# Substitutions in a nanobody against Acholeplasma ribosome silencing factor

The target is ribosome silencing factor from Acholeplasma: MQLLQQTIEILEKINAQDITVYEFLEKSPFYDYFVVATVNERASQSAVGYFNETLKSSIKQVEGKGQTGWLLIDLGDIVVHLFGEKDREFYGFDKRFMELKKKI

The starting nanobody, numbered sequentially along its chain: EVQLVESGGGLVQPGRSLTLSCAASGFTVDFRITGWYRQAPGKQRELVAAILRGRIEYIDSVRGRFTISRDNAKNSIYLQMNSLRPEDTALYYCARQGPNGLFYDDFLYWGQGTQVTVSS

Computed backbone of the complex, before any changes:
Amino acid sequence: MQLLQQTIEILEKINAQDITVYEFLEKSPFYDYFVVATVNERASQSAVGYFNETLKSSIKQVEGKGQTGWLLIDLGDIVVHLFGEKDREFYGFDKRFMELKKKI
Amino acid sequence: EVQLVESGGGLVQPGRSLTLSCAASGFTVDFRITGWYRQAPGKQRELVAAILRGRIEYIDSVRGRFTISRDNAKNSIYLQMNSLRPEDTALYYCARQGPNGLFYDDFLYWGQGTQVTVSS
């Protein structure tokens, strides 16, 4: 829960939009949460730096640096997915996980 | 680019063992759900085992007989198959989760497969 709250706070600081948390409980043996948000190019480019400021020891892997549209920050039990607006719709996380949305 | 290359398949008699290997590149196996699927002739591809760090899943029919493991230094995963049965005959694929993958229907990247045939 603390890691989840810190993640949300970081995303708010970079002005990520539509921050959505999906909670898996027993439905995934591998993850507790996906945190999905929409970012513009500036926010995408700065995101890893902001995560490094407070959560450096929690970062397991970053995928998609230097690419546009989708950035993945793996925090272990939480995976952060940052999308451009069109890419978020294309990959379909919100539709797929609609019933797992956690109120925040 | 994500690549997965399987090896270690072959023809064996029932009750014998095989070890399958999967060499991965373009990602680190410790950070993505990676696993083994198999496809018997005329059947749909089915999950056999999957691993992410310290968490492992098996289908019931192989639990206790098959063991999935990883070697981070070689960026590889393995499937140790013991007490092989004719119904284990299949083309075995190494696979990695896609972007929104959680578990069994979520693998998007596949190797070419390695054939395992269990027969007298």

Every structure and binding outcome here is a prediction from a modelled interface, not a measurement.

## Trial 1: Pro99Gly

The predicted verdict on Pro99Gly is essentially unchanged binding. In the binder's CDR3 loop, Pro99 rests against target Trp70, Tyr91 and Phe93. Glycine keeps no steady contact, and binder Arg32, Asn100 and Leu102 each lose an interaction. The contacts do not explain why this costs so little. The starting design remains the baseline.

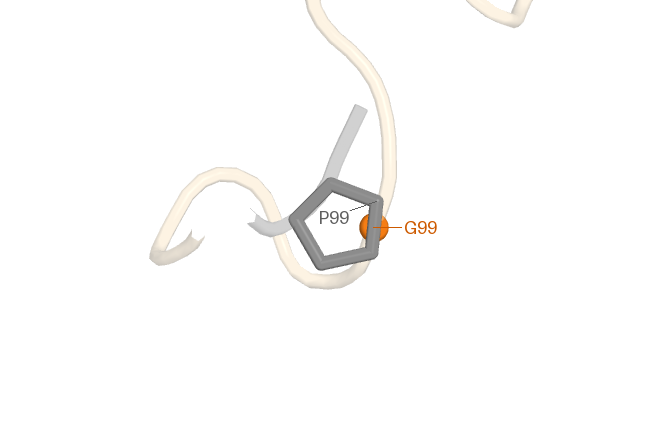
Pro99Gly with the old binder laid onto the new pose, the old side chain gray and the new orange; target residues, blue in close-ups, are too distant to draw here. Throughout, dashed lines are the polar contacts of just the one model drawn; the discussion ignores those that don't recur across predictions.

## Trial 2: Gln97Pro

Under Gln97Pro, the interface is predicted to become weaker. Gln97 in CDR3 hydrogen-bonds to target Tyr31, whereas the proline variant cannot be placed reliably on the target. Proline removes the side-chain amide and restricts the backbone, and either change could be responsible. Gln97 stays.

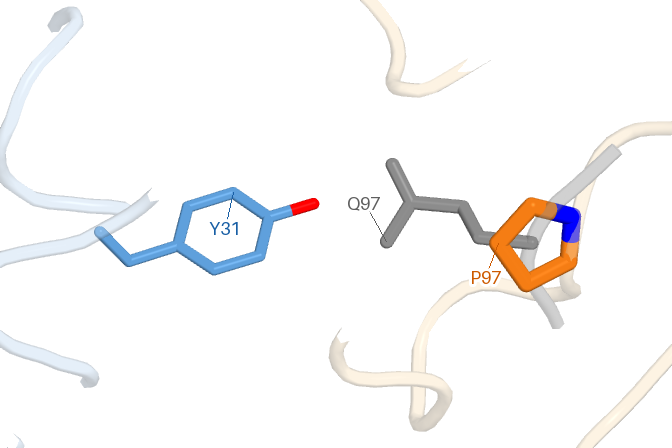
Gln97Pro beside target Tyr31.

## Trial 3: Arg53Glu

After Arg53Glu, predicted binding of the target deteriorates. Arg53 in CDR2 forms a salt bridge with target Asp74. Glutamate would bring two negative charges together, a plausible penalty, although the variant's pose is too uncertain to show this. The baseline keeps arginine.

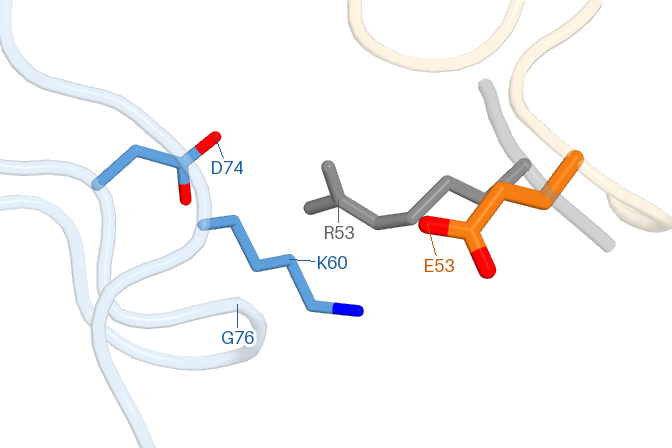
Arg53Glu with target Lys60, Asp74 and Gly76.

## Trial 4: Arg55Lys

Computed binding by the Arg55Lys variant surpasses that of the baseline. Arg55 in CDR2 lies against target Phe30, pairs with target Asp77 and hydrogen-bonds to the backbone of target Pro29. Lysine keeps the packing and salt bridge but gives up the hydrogen bond. Its smaller charged group may fit more easily, though no new contact accounts for the gain. Arg55Lys is carried forward.

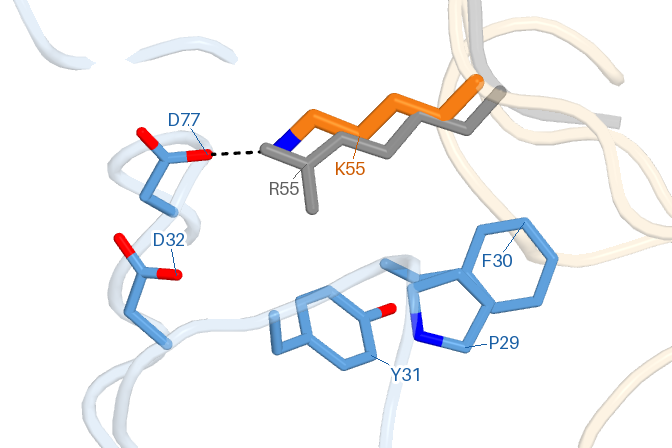
Arg55Lys among target Pro29, Phe30, Tyr31, Asp32 and Asp77.

## Trial 5: Ala50Met+Pro99Ile

Variant Ala50Met+Pro99Ile is modelled as a binder roughly equivalent to the baseline. At CDR2 position 50, methionine touches target Phe30 just as alanine does. In CDR3, Pro99 meets only target Trp70 in this baseline, while isoleucine also reaches target Tyr91 and Phe93. The extra hydrophobic bulk brings no evident net benefit, and neither substitution is kept.

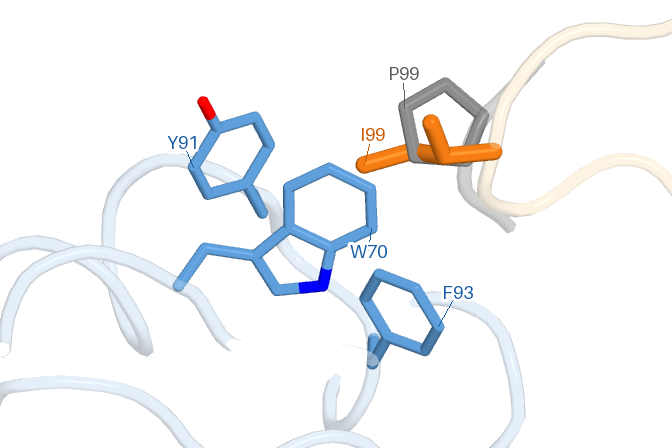
Pro99Ile with target Trp70, Tyr91 and Phe93.

## Trial 6: Gly101Thr

With Gly101Thr, the binder's predicted hold on the target is about the same. Gly101 in CDR3 only grazes target Tyr31 and Phe34. Threonine finds no lasting partner, although neighbouring binder Asn100 gains packing against target Arg96. The loop seems to accept a small side chain here without profiting from it. Glycine stays.

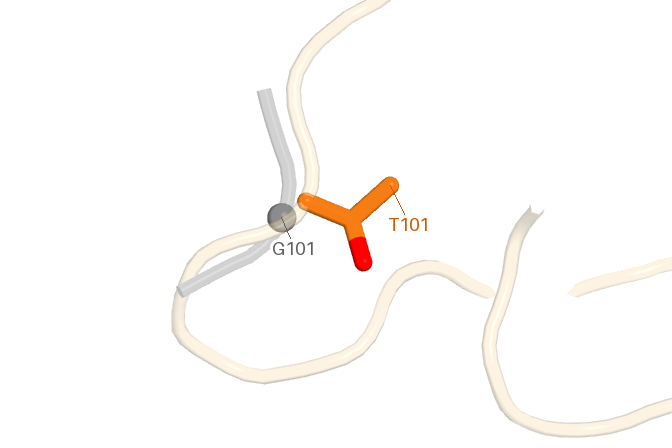
Gly101Thr, with no target residue near enough to draw.

## Trial 7: Lys55Arg+Glu57Tyr

The computed verdict on Lys55Arg+Glu57Tyr is little change in binding. Both positions lie in CDR2. Arginine retains the contacts with target Phe30 and Asp77, recovers the hydrogen bond to target Pro29 and adds a salt bridge to target Asp32. Glu57 leans on that same proline, whereas tyrosine only brushes target Pro29 and Phe30. Binder Arg53 also gains a hydrogen bond to the backbone of target Gly76.

Since arginine ranks below lysine in trial 4, tyrosine may be offsetting its return, but that is an inference. The pair is set aside.

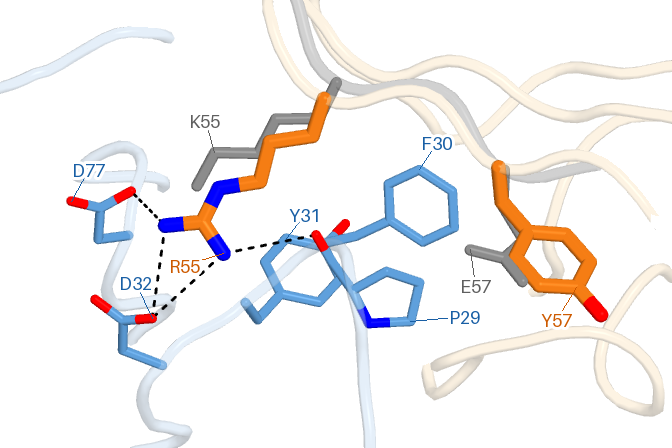
Lys55Arg+Glu57Tyr with target Pro29, Phe30, Tyr31, Asp32 and Asp77.

## Trial 8: Phe103Ile

Under Phe103Ile, the modelled interface becomes neither clearly stronger nor weaker. Phe103 in CDR3 sits against target Lys27, while isoleucine meets Pro29 and Phe30 further along the same target loop. One patch of nonpolar contact appears to replace another of similar worth. The baseline retains Phe103.

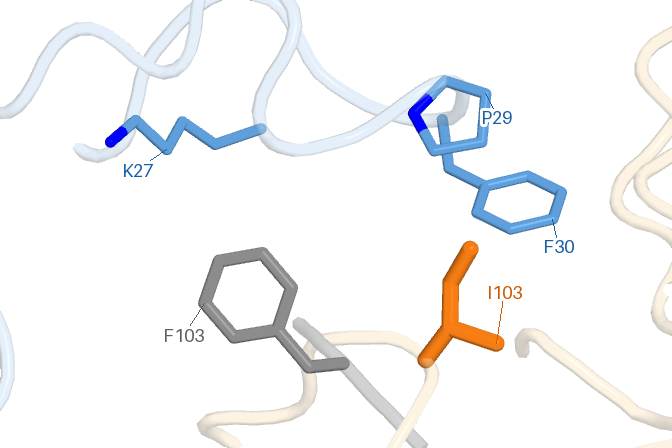
Phe103Ile near target Lys27, Pro29 and Phe30.

## Trial 9: Phe31Asn+Glu57Tyr

After Phe31Asn+Glu57Tyr, predicted binding improves. Phe31 in CDR1 lies against Lys60 and Gln61 on a target strand. Asparagine keeps the Gln61 contact and adds a backbone hydrogen bond to it, while binder Arg53 picks up packing against target Lys60. In CDR2, Tyr57 again trades glutamate's packing on target Pro29 for glancing contact with Pro29 and Phe30.

A small amide may suit this polar strand better than an aromatic ring does, but neither substitution is tested alone, so the credit belongs to the pair. Both enter the baseline.

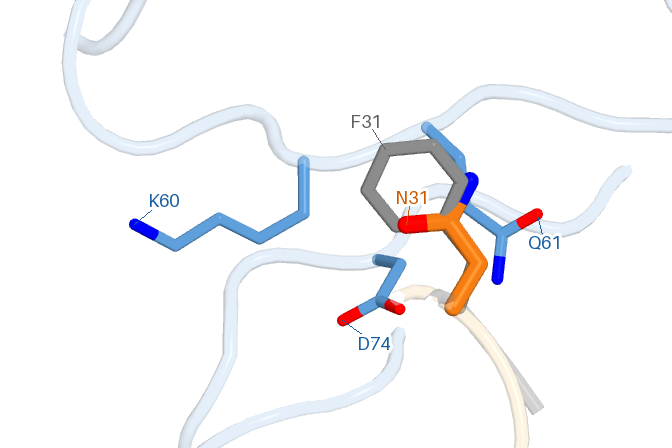
Phe31Asn with target Lys60, Gln61 and Asp74.

## Trial 10: Arg53Lys

Predicted binding by the Arg53Lys variant trails far behind that of the baseline. Arg53 in CDR2 now contacts target Lys60 as well as pairing with target Asp74, and the lysine variant yields no trustworthy pose. Because both lysine and glutamate fare worse here, positive charge alone seems insufficient. Arginine's longer reach or its broad, hydrogen-bonding guanidinium group may be what matters. Arg53 stays.

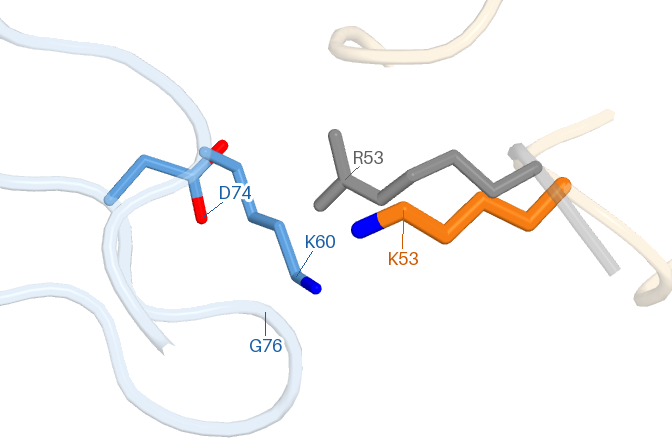
Arg53Lys with target Lys60, Asp74 and Gly76.

## Trial 11: Leu102Ile

Variant Leu102Ile behaves in the model as a greatly improved binder. Leu102 in CDR3 nestles against target Phe24, Ser28 and Phe97, with a backbone hydrogen bond to Ser28. Isoleucine keeps all of these and also reaches target Tyr31 and Phe34. Nearby, binder Asn100 gains contact with target Phe97, and binder Asp105 forms a salt bridge with target Arg96.

The two side chains are the same size, but isoleucine branches at the beta carbon, closer to the backbone. That shape probably fits this aromatic pocket better and may help settle the loop. Leu102Ile is carried forward.

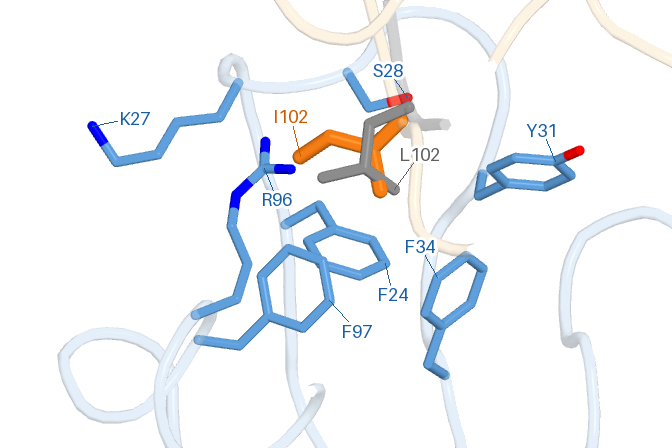
Leu102Ile among target Phe24, Lys27, Ser28, Tyr31, Phe34, Arg96 and Phe97.

## Trial 12: Arg32Lys

With Arg32Lys, the binder's hold on the target is predicted to tighten. Either residue at this CDR1 position forms a salt bridge with target Glu63, so the contacts leave the gain unexplained. The same exchange is costly at binder position 53, which shows why a conservative substitution has to be judged site by site. Lys32 joins the baseline.

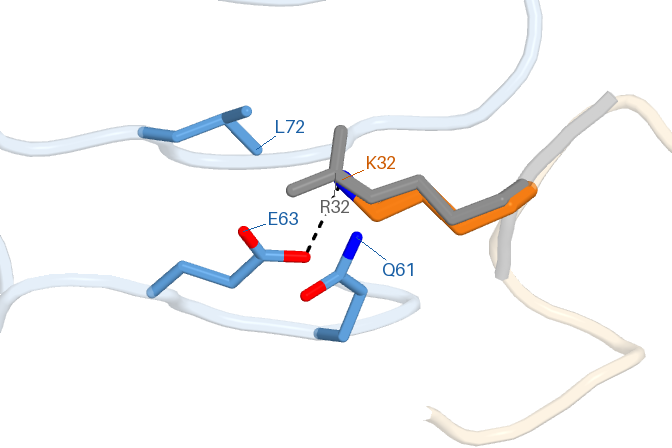
Arg32Lys with target Gln61, Glu63 and Leu72.

## Trial 13: Ile102Val

The verdict on Ile102Val is much the same predicted binding. Valine preserves the CDR3 contacts with target Phe24, Ser28, Tyr31, Phe34 and Phe97, including the backbone hydrogen bond. It is one carbon smaller than isoleucine but also beta-branched, supporting the idea that shape matters more than volume here. Ile102 remains in the baseline.

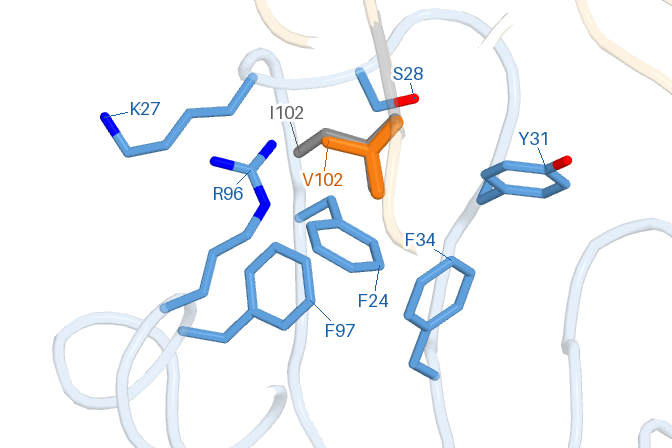
Ile102Val among target Phe24, Lys27, Ser28, Tyr31, Phe34, Arg96 and Phe97.

## Trial 14: Ile102Pro

Under Ile102Pro, the interface is expected to weaken. Proline still touches the four aromatic target residues and keeps the backbone hydrogen bond to target Ser28, but loses its packing against that serine. Elsewhere in CDR3, Asn100 parts from target Phe97 and Phe103 from target Phe30, while Tyr104 gains contact with target Pro29. Proline's constrained backbone may be shifting its neighbours. The substitution is dropped.

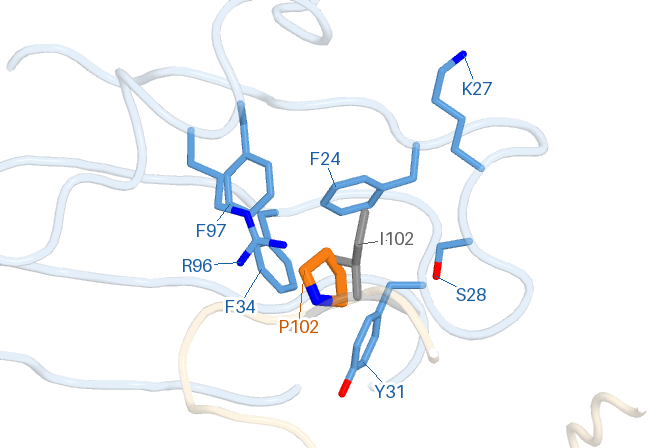
Ile102Pro among target Phe24, Lys27, Ser28, Tyr31, Phe34, Arg96 and Phe97.

## Trial 15: Asn31Ser+Gln97Trp

After Asn31Ser+Gln97Trp, computed binding deteriorates sharply. In CDR1, serine replaces asparagine's packing against target Gln61 with a hydrogen bond. In CDR3, tryptophan gives up glutamine's hydrogen bond to target Tyr31 and lies against target Phe30 instead. Binder Ile102 also loses its packing against target Ser28 and Tyr31.

The bulky tryptophan is the likelier cause, given that Gln97Pro also does poorly, but this trial cannot separate the two substitutions. Neither is kept.

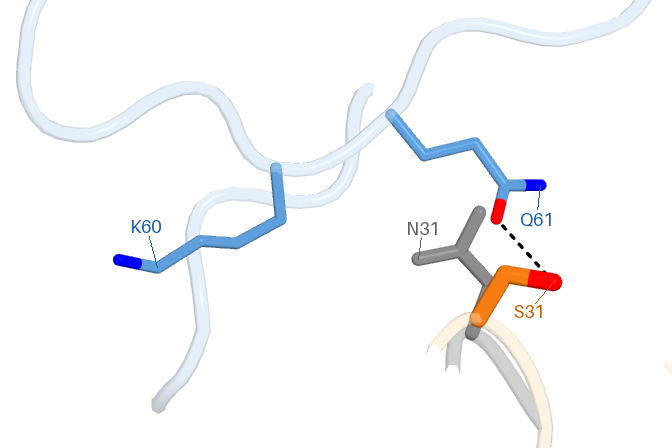
Asn31Ser beside target Lys60 and Gln61.

## Trial 16: Asn31Asp

Modelled binding by the Asn31Asp variant resembles that of the baseline. The two side chains have similar shapes, and at this CDR1 position both rest against target Gln61. The added negative charge forms no salt bridge with nearby target Lys60 and appears to make little difference. Asn31 stays.

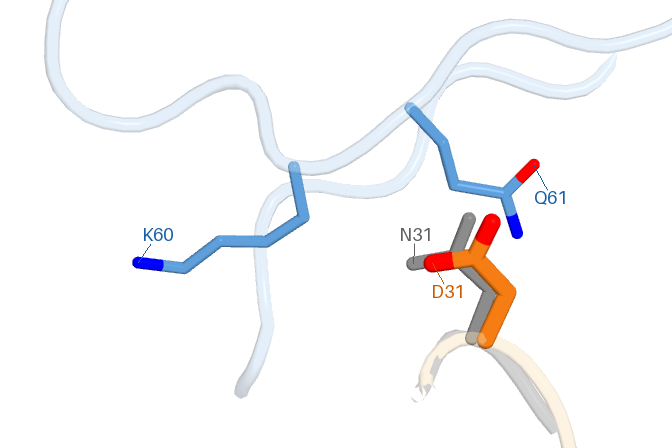
Asn31Asp beside target Lys60 and Gln61.

## Trial 17: Asn100Trp

Variant Asn100Trp is predicted to bind about as well as the baseline. Asn100 in CDR3 contacts the target's helical Phe93, Arg96 and Phe97, hydrogen-bonding to Arg96 through both backbone and side chain. Tryptophan keeps the packing but exchanges those bonds for one to the backbone of target Tyr91. The gains and losses seem to balance, and asparagine is retained.

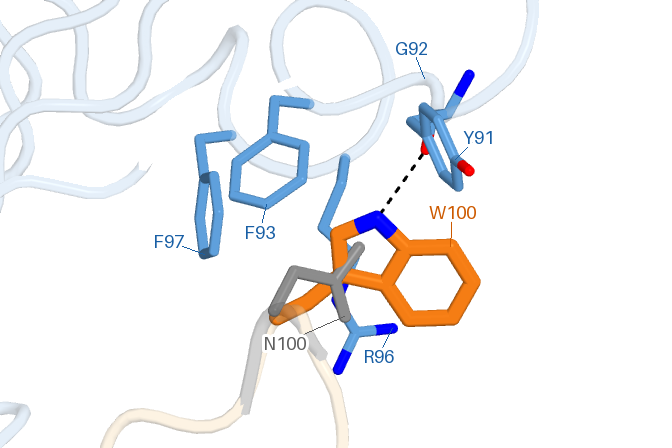
Asn100Trp with target Tyr91, Gly92, Phe93, Arg96 and Phe97.

## Phe31Asn+Arg32Lys+Arg55Lys+Glu57Tyr+Leu102Ile

The best design in the series is the baseline reached in trial 12. It is predicted to bind far better than the starting nanobody, and its interface is modelled with confidence.

Its sequence is: EVQLVESGGGLVQPGRSLTLSCAASGFTVDNKITGWYRQAPGKQRELVAAILRGKIYYIDSVRGRFTISRDNAKNSIYLQMNSLRPEDTALYYCARQGPNGIFYDDFLYWGQGTQVTVSS

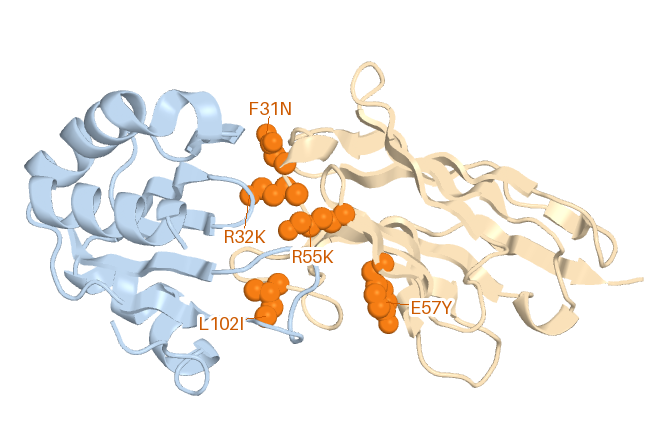
The whole final complex, with the target pale blue, the binder pale orange and the side chains that differ from the start as orange spheres.

## What this target wants from a binder

The predictions favor a beta-branched hydrophobic residue, isoleucine or valine, at binder position 102. It sits among target Phe24, Tyr31, Phe34 and Phe97, with a backbone hydrogen bond to target Ser28. Alongside it, binder Ile33, Ala50, Leu52 and Phe103 give nonpolar cover to the target loop around Phe30, though positions 33 and 52 are never varied. Glutamine is favored at binder position 97, where it hydrogen-bonds to target Tyr31.

The target's acidic residues call for particular positive partners: lysine at binder position 32 for Glu63, arginine at 53 for Asp74 and lysine at 55 for Asp77. Binder Asp106 supplies the opposite charge for target Arg96. Binder Asn31 and Tyr57 are favored as a pair, with aspartate serving comparably at 31.

The substitutions tried at binder positions 50, 99, 100, 101 and 103 leave predicted binding about level, even when they add contacts. The changes to avoid, according to the predictions, are replacing binder Arg53 even with lysine, putting proline at 97 or 102, and probably crowding position 97 with a large aromatic ring.